The target is an XRE-family HTH-domain transcriptional regulator from Pseudomonadota.

Target sequence: MTIGERLKEERSRLGLSQTDLGAAGGVGKTTQINYEKGAGTPDAKYLAAVEGLGVDVLYVVTGQRLSMGENQLSNDDLEIVKHVRNLGDEDKGAVMRLLRAFTVNR

Starting nanobody (numbered sequentially, like the target): QVQLQESGGGLVQAGGSLRLSCKASGITVSFLQMTWYRQAPGKERELVALISVRDRTYTVDSVKGRFTISRDNVQNTVYLEMNNLKPEDTAVYYCNARDTDTEEQYWGQGTQVTVSS

The two are predicted to dock like this:
């Protein structure tokens, strides 16, 4: 996939119109369409701006997404991680022992 | 059961302020893209403000500097703070939640904002 095709993919993932993504990047709708077709190249100022809307700029530019240690963590997994991060070391140990106990006999 | 409920709309004079709230249940706002849209009579629904899953915000130029979107993860609520309101801001305001991994969306029922001159 091209940079323009990945940019279109990201815009669709976020549910944004070409007008709204373009405006966030400081360009008009026609320029946004041209970027998606590969008829122009987004500059760094544009990419920094659209990253604020949630565009994965690494993916758009390189075709690779940032891996967060272990990929495919669910929202439930992330909520568990947030709670664990707020624990002291002794309490983390207790949680780890509990989790081990639940999973060893499975 | 996913539910989004907007509140805080009403009638206000030009130059005034309102704070809209979007309280969520059945979903967690901190994991979702949250967006305020508005729709004036006879016009298409338009994006007003967005807060990403990473707490980055965007507001459209017509309300930039006047409207602020924010999220309270403890209350599971998204806000739209609207200052220096103009008659052109008159619309029904809708809260939207979008899971950007699955593209599933949820909509509130909307709250009316009327700005008199």
């Amino acid at each position: 996939m091209t940079i323009g095709e990945r940019l279109k993919e990201e815009r669709s993932r976020l549910g944004l119109s070409q007008t709204d993504l373009g405006a966030a990047g400081g360009v008009g709708k026609t320029t946004q369409i041209n970027y998606e077709k590969g008829a122009g190249t987004p500059d760094a100022k544009y990419l920094a701006a659209v990253e604020g809307l949630g565009v994965d700029v690494l993916y758009v530019v390189t075709g690779q997404r940032l891996s967060m240690g272990e990929n495919q963590l669910s929202n439930d997994d992330l909520e568990i991680v947030k709670h664990v991060r707020n624990l002291g070391d002794e309490d983390k140990g207790a949680v780890m022992r509990l989790l081990r106990a639940f999973t060893v006999n499975r | 059961q996913v539910q989004l409920q907007e509140s805080g709309g009403g009638l206000v004079q030009a130059g005034g302020s309102l704070r809209l709230s979007c309280k969520a249940s059945g979903i967690t706002v901190s994991f979702l893209q949250m967006t305020w849209y508005r729709q004036a009579p006879g016009k298409e629904r338009e994006l007003v403000a967005l807060i990403s899953v990473r707490d980055r915000t965007y507001t459209v130029d017509s309300v930039k500097g006047r409207f602020t979107i924010s999220r309270d993860n403890v209350q599971n609520t998204v806000y739209l703070e609207m200052n220096n309101l103009k008659p052109e801001d008159t619309a029904v305001y809708y809260c939207n939640a979008r899971d950007t991994d699955t593209e599933e969306q949820y909509w509130g029922q909307g709250t009316q904002v009327t700005v008199s001159s």

All structures and binding effects described here are computed predictions rather than measurements.

## Variant 1: L50H

With L50H in the binder, interaction with the target is predicted to be strongly disfavoured. In the starting design, which remains the reference, L50 of CDR2 lightly touches target L16 and L53. The variant cannot be placed reliably, perhaps because a polar ring suits these leucines poorly.

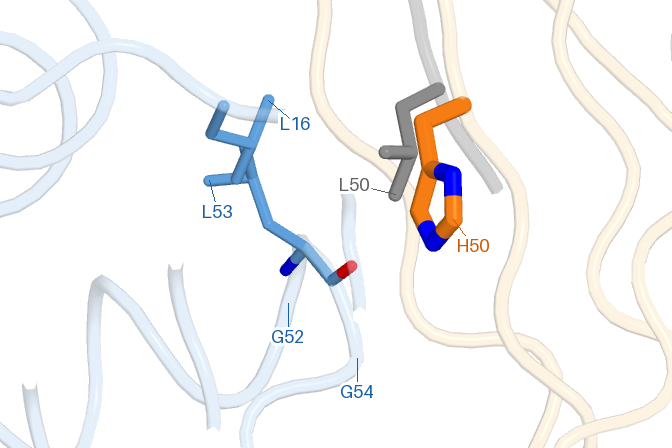
L50H beside target L16, G52, L53 and G54, with the old side chain gray, the new one orange and target residues blue. Throughout, dashed lines are the polar contacts of just the one model drawn; the description keeps to bonds found in a majority of the models.

## Variant 2: R56N

For R56N, the computed verdict is worsened binding. R56 of CDR2 rests against target G52, whereas the asparagine variant has no dependable pose. That contact alone does not explain the loss.

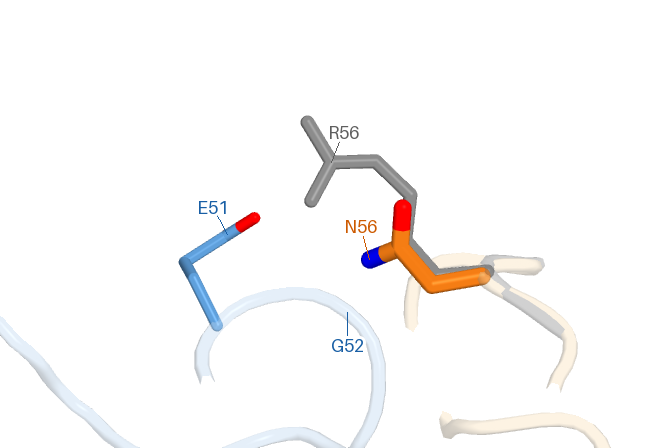
R56N laid onto the reference pose, near target E51 and G52.

## Variant 3: F31G, S52G, Y58M

The binder is altered by F31G, S52G and Y58M, and its modelled grip loosens. In the reference, F31 (CDR1) lies against target K82, S52 (CDR2) grazes target G52 and L53, and Y58 (CDR2) meets target A24 and L53. The variant's placement is uncertain. Removing two aromatic rings plausibly costs packing, but no single change can be blamed.

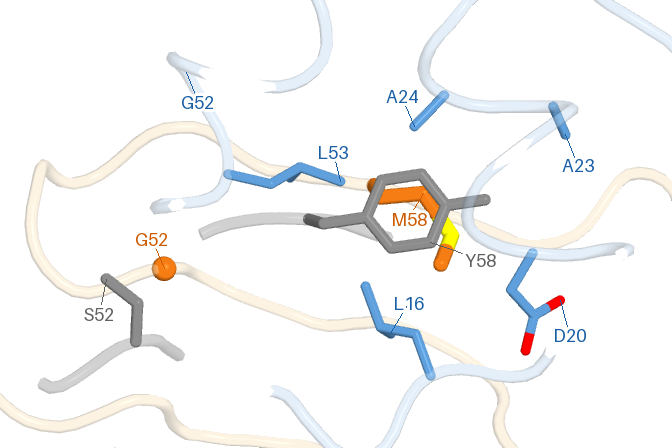
Y58M and S52G with target L16, D20, A23, A24, G52 and L53.

## Variant 4: T100D

T100D sharply lowers predicted affinity. T100 of CDR3 sits against target L14, and no reliable complex emerges with aspartate. Trading threonine's methyl group for a charge is probably costly beside a leucine.

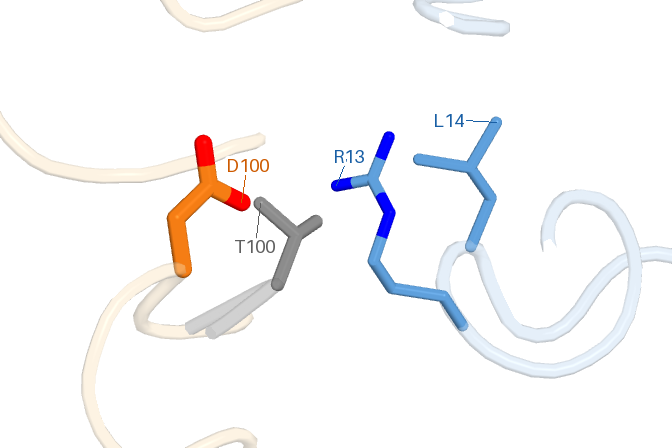
T100D laid onto the reference pose, near target R13 and L14.

## Variant 5: S30Y

The S30Y variant shows much poorer computed binding. S30 of CDR1 has no consistent target contact and the variant has no settled pose, so the contacts leave this result unexplained.

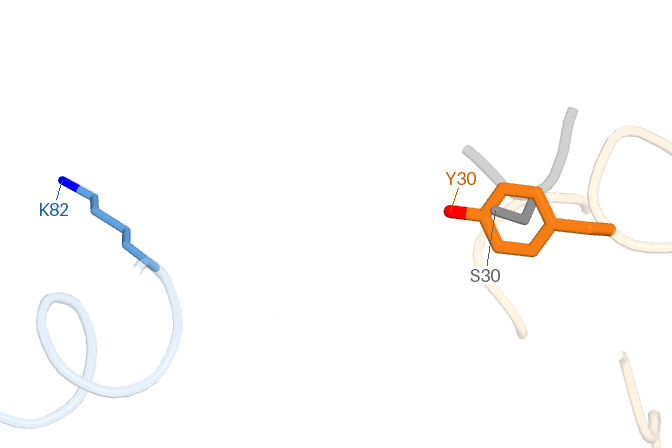
S30Y with target K82.

## Variant 6: L50S

Under L50S, association is expected to be heavily disfavoured. Serine replaces the leucine that brushes target L16 and L53, and the binding mode becomes uncertain. Together with L50H, this suggests that the position needs a nonpolar side chain despite its marginal contacts.

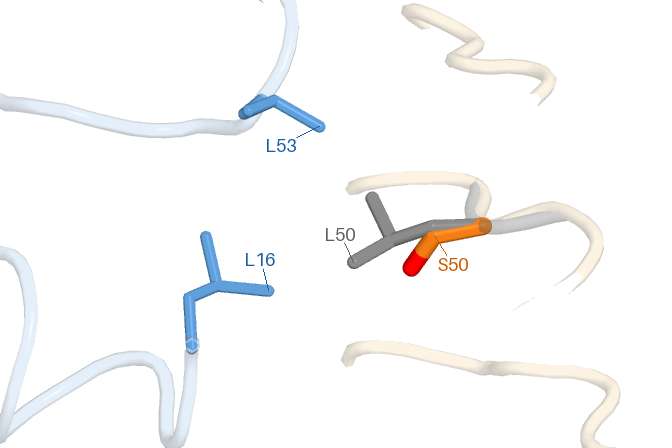
L50S laid onto the reference pose, near target L16 and L53.

## Variant 7: S52A, T57P, R98Q

The prediction for S52A, T57P and R98Q together is greatly worsened binding. R98 of CDR3 hydrogen-bonds to the backbone of target S12 and R13 and lies along L14 and G15. In CDR2, S52 makes only glancing contact and T57 none that persists. The variant cannot be positioned with confidence; losing the arginine or constraining the backbone with proline could each contribute.

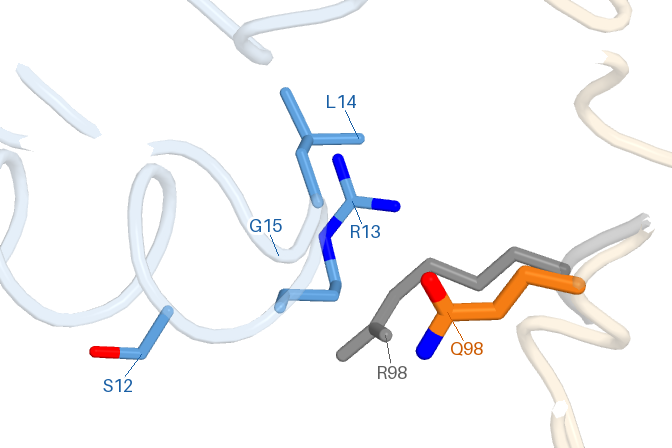
R98Q laid onto the reference pose, near target S12, R13, L14 and G15.

## Variant 8: F31H, Y58I, R98L

The changes F31H, Y58I and R98L greatly loosen the binder's predicted hold. They replace one contact residue in each CDR, facing target K82, A24 and L53, and S12 to G15, respectively. No trustworthy pose results, and the three effects cannot be separated here.

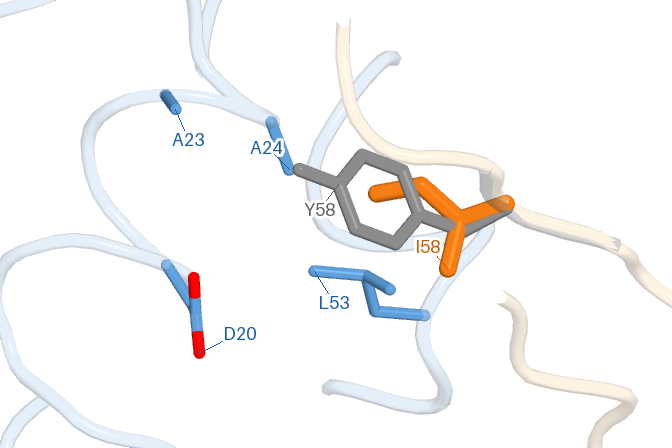
Y58I laid onto the reference pose, near target D20, A23, A24 and L53.

## Variant 9: S52V

S52V lowers modelled affinity steeply. The small binder serine just reaches target G52 and L53, while valine yields no well-defined complex. Either the added branch or the missing hydroxyl could be responsible.

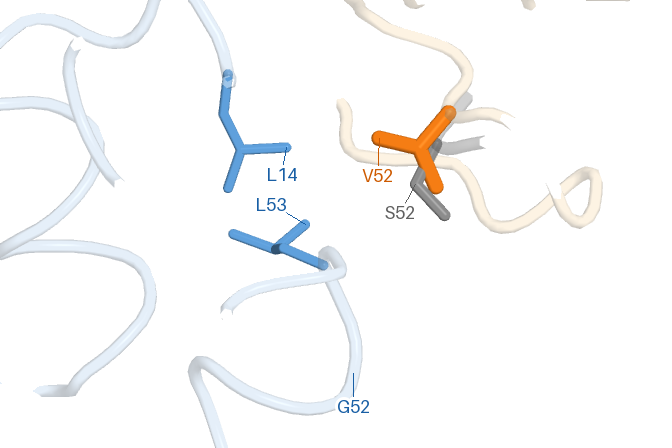
S52V with target L14, G52 and L53.

## Variant 10: R98L

The R98L variant shows poorer predicted binding. Its pose is unresolved, but a leucine side chain cannot reproduce arginine's hydrogen bonds to the backbone of target S12 and R13. These residues lie near a helix end, where exposed carbonyls generally suit a positively charged donor.

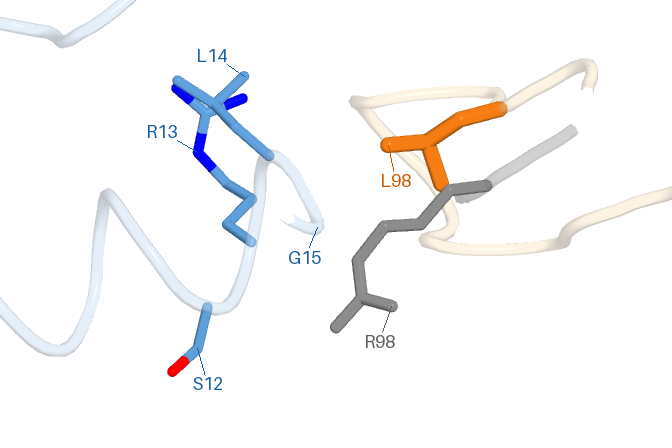
R98L with target S12, R13, L14 and G15.

## Variant 11: S52T

With S52T, the computed interaction is strongly disfavoured. Serine's light touch on target G52 and L53 gives way to an uncertain placement. Threonine keeps the hydroxyl but branches like valine, so bulk is the likelier problem in both variants. The starting design is still the reference.

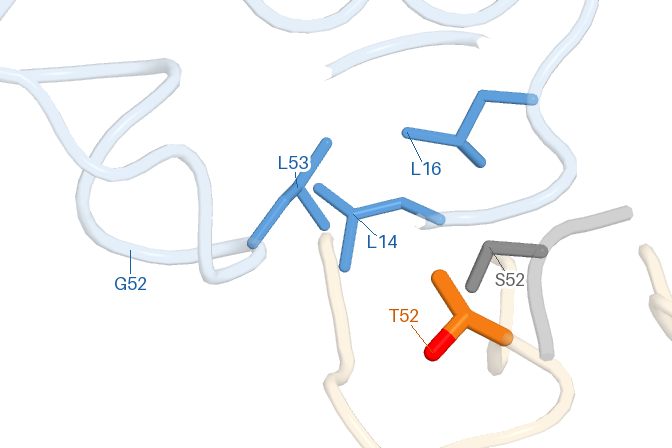
S52T with target L14, L16, G52 and L53.

## Variant 12: R56G

For R56G, the computed verdict is improved binding, and the change enters the reference. Arginine leans on target G52, whereas glycine only skims G52 and L53. Since asparagine is unfavourable here, simply removing the charge seems insufficient. Glycine may permit a closer approach or a more comfortable CDR2 backbone conformation.

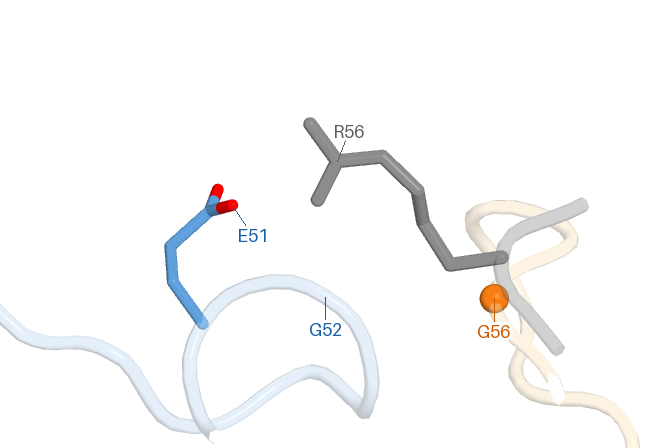
R56G with target E51 and G52.

## Variant 13: S30T, F31Y, E103R

The binder is altered by S30T, F31Y and E103R, and its predicted grip tightens. All three are carried forward. T30 gains a faint contact with target N86, and Y31 keeps target K82 while adding R85. In CDR3, R103 retains glutamate's packing against target R13 and adds a hydrogen bond to S12. The broader contact may explain the gain, although no change is isolated.

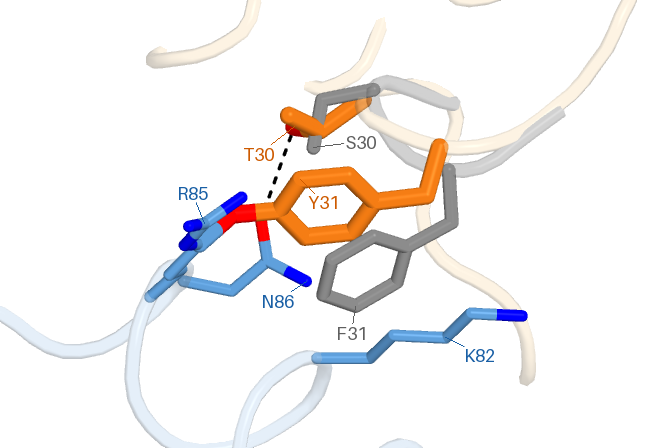
F31Y and S30T with target K82, R85 and N86, the earlier binder laid onto the variant's pose.

## Variant 14: R54K

R54K raises predicted affinity and joins the reference. At this CDR2 position, both arginine and lysine form a salt bridge with target E51. The charge pairing is preserved, and the contacts do not reveal why lysine is preferred.

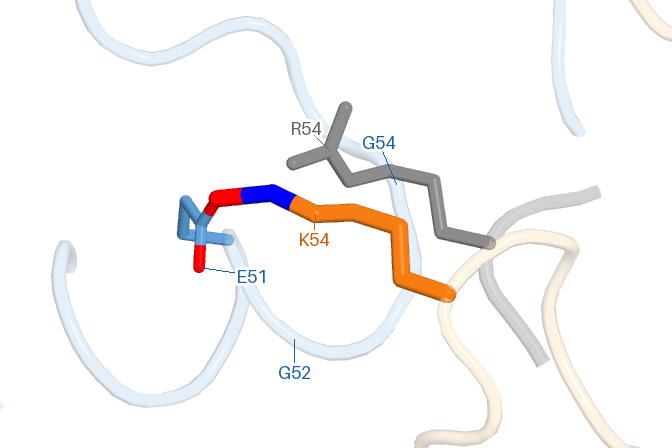
R54K with target E51, G52 and G54.

## Variant 15: T100Y

The T100Y variant shows far poorer modelled binding. In the current reference, T100 hydrogen-bonds to target R13 as well as resting on L14. Tyrosine gives no credible pose, possibly because its ring is too large for this site.

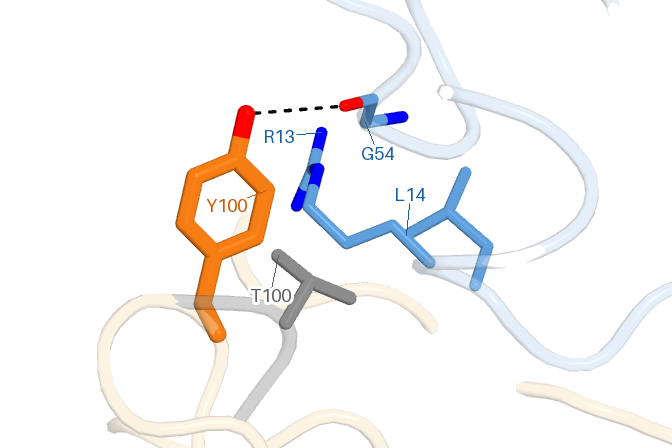
T100Y with target R13, L14 and G54.

## Variant 16: R103W

Under R103W, interaction with the target is expected to be disfavoured. Tryptophan lies against target S12 and R13 but lacks arginine's hydrogen bond to S12. Aromatic packing apparently does not compensate for that polar contact, and R103 is retained.

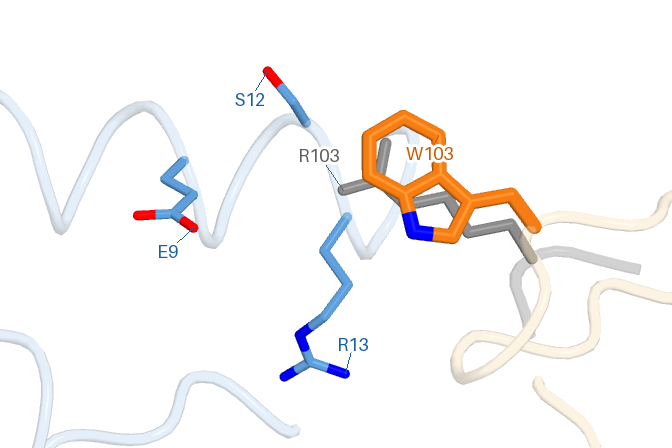
R103W with target E9, S12 and R13.

## Variant 17: T100E

The prediction for T100E is greatly worsened binding. Glutamate still contacts target L14 and replaces the hydrogen bond to target R13 with a salt bridge, but binder R103 loses its hydrogen bond to target S12. An attractive charge pair may therefore come at the expense of neighbouring contacts. Threonine, also preferred to aspartate and tyrosine, stays.

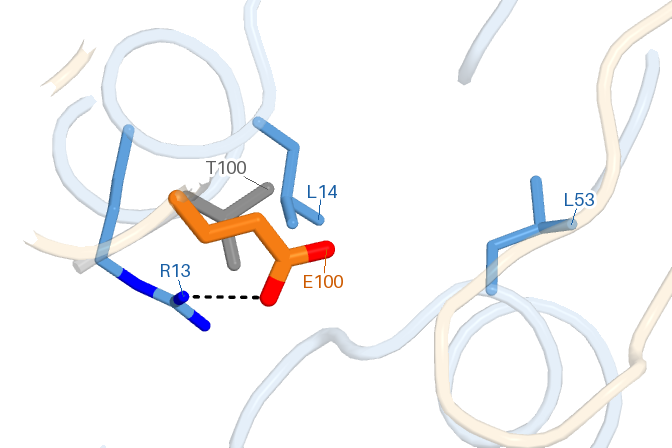
T100E with target R13, L14 and L53.

## Variant 18: T30S

The reversion T30S leaves the binder's computed grip about as it was. T30 has no persistent contact in the current reference, while serine hydrogen-bonds to target N86. The bond brings no evident benefit, perhaps because it only replaces one to water, and the reference keeps T30.

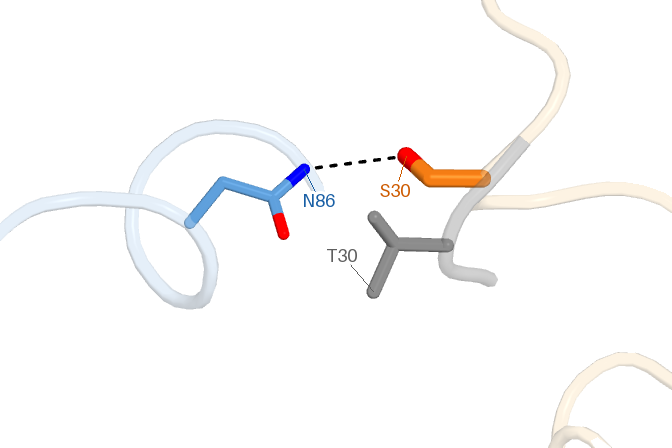
T30S with target N86.

## Variant 19: Q33G

Q33G severely lowers predicted affinity. Q33 of CDR1 hydrogen-bonds to the backbone of target L14, and the glycine variant cannot be reliably placed. Loss of that anchor is a likely cause, possibly compounded by added flexibility.

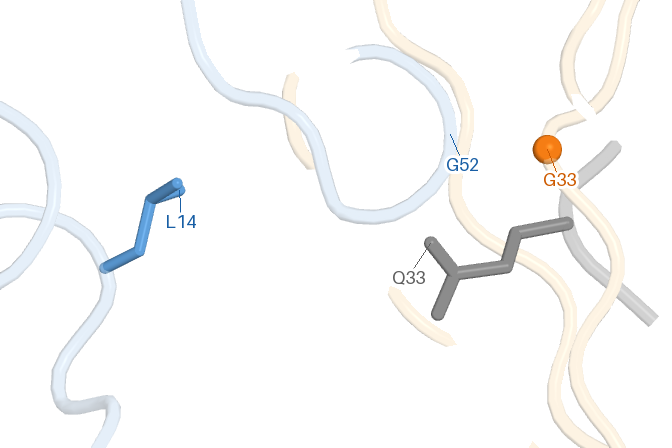
Q33G with target L14 and G52.

## Final design

The best design carries S30T, F31Y, R54K, R56G and E103R. Its predicted binding is far better than that of the start, and its interface is modelled with moderate confidence.

Final sequence: QVQLQESGGGLVQAGGSLRLSCKASGITVTYLQMTWYRQAPGKERELVALISVKDGTYTVDSVKGRFTISRDNVQNTVYLEMNNLKPEDTAVYYCNARDTDTREQYWGQGTQVTVSS

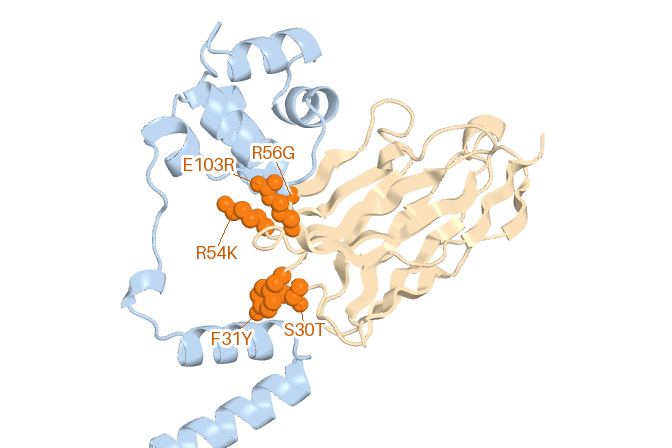
The final complex, with the target pale blue, the binder pale orange and side chains that differ from the start as orange spheres.

## What the predictions favour

At target S12 to L14, the predictions favour hydrogen-bonding binder side chains: Q33 and R98 for the backbone, a compact, neutral T100 for R13 and L14, and R103 for S12.

In CDR2, they favour nonpolar L50, glycine at 56, lysine at 54 opposite target E51, and a small S52, which in the final model hydrogen-bonds to the backbone of target G52. Binder Y58 covers target D20, A23, A24 and L53 and hydrogen-bonds to D20, which suits a polar aromatic residue, although it is never changed alone.

Around target R85, binder Y31 contacts that arginine and hydrogen-bonds to target K92. Binder D101 forms a salt bridge with R85, and binder T28 hydrogen-bonds to the backbone of target N86. The individual contributions of these three are untested. Binder position 30 accepts serine or threonine.

The predictions disfavour, in the binder, tyrosine at 30, glycine at 33, polar residues at 50, branched residues at 52, asparagine at 56, leucine at 98, acidic or bulky residues at 100 and tryptophan at 103. An added hydrogen bond or salt bridge does not by itself ensure better predicted binding.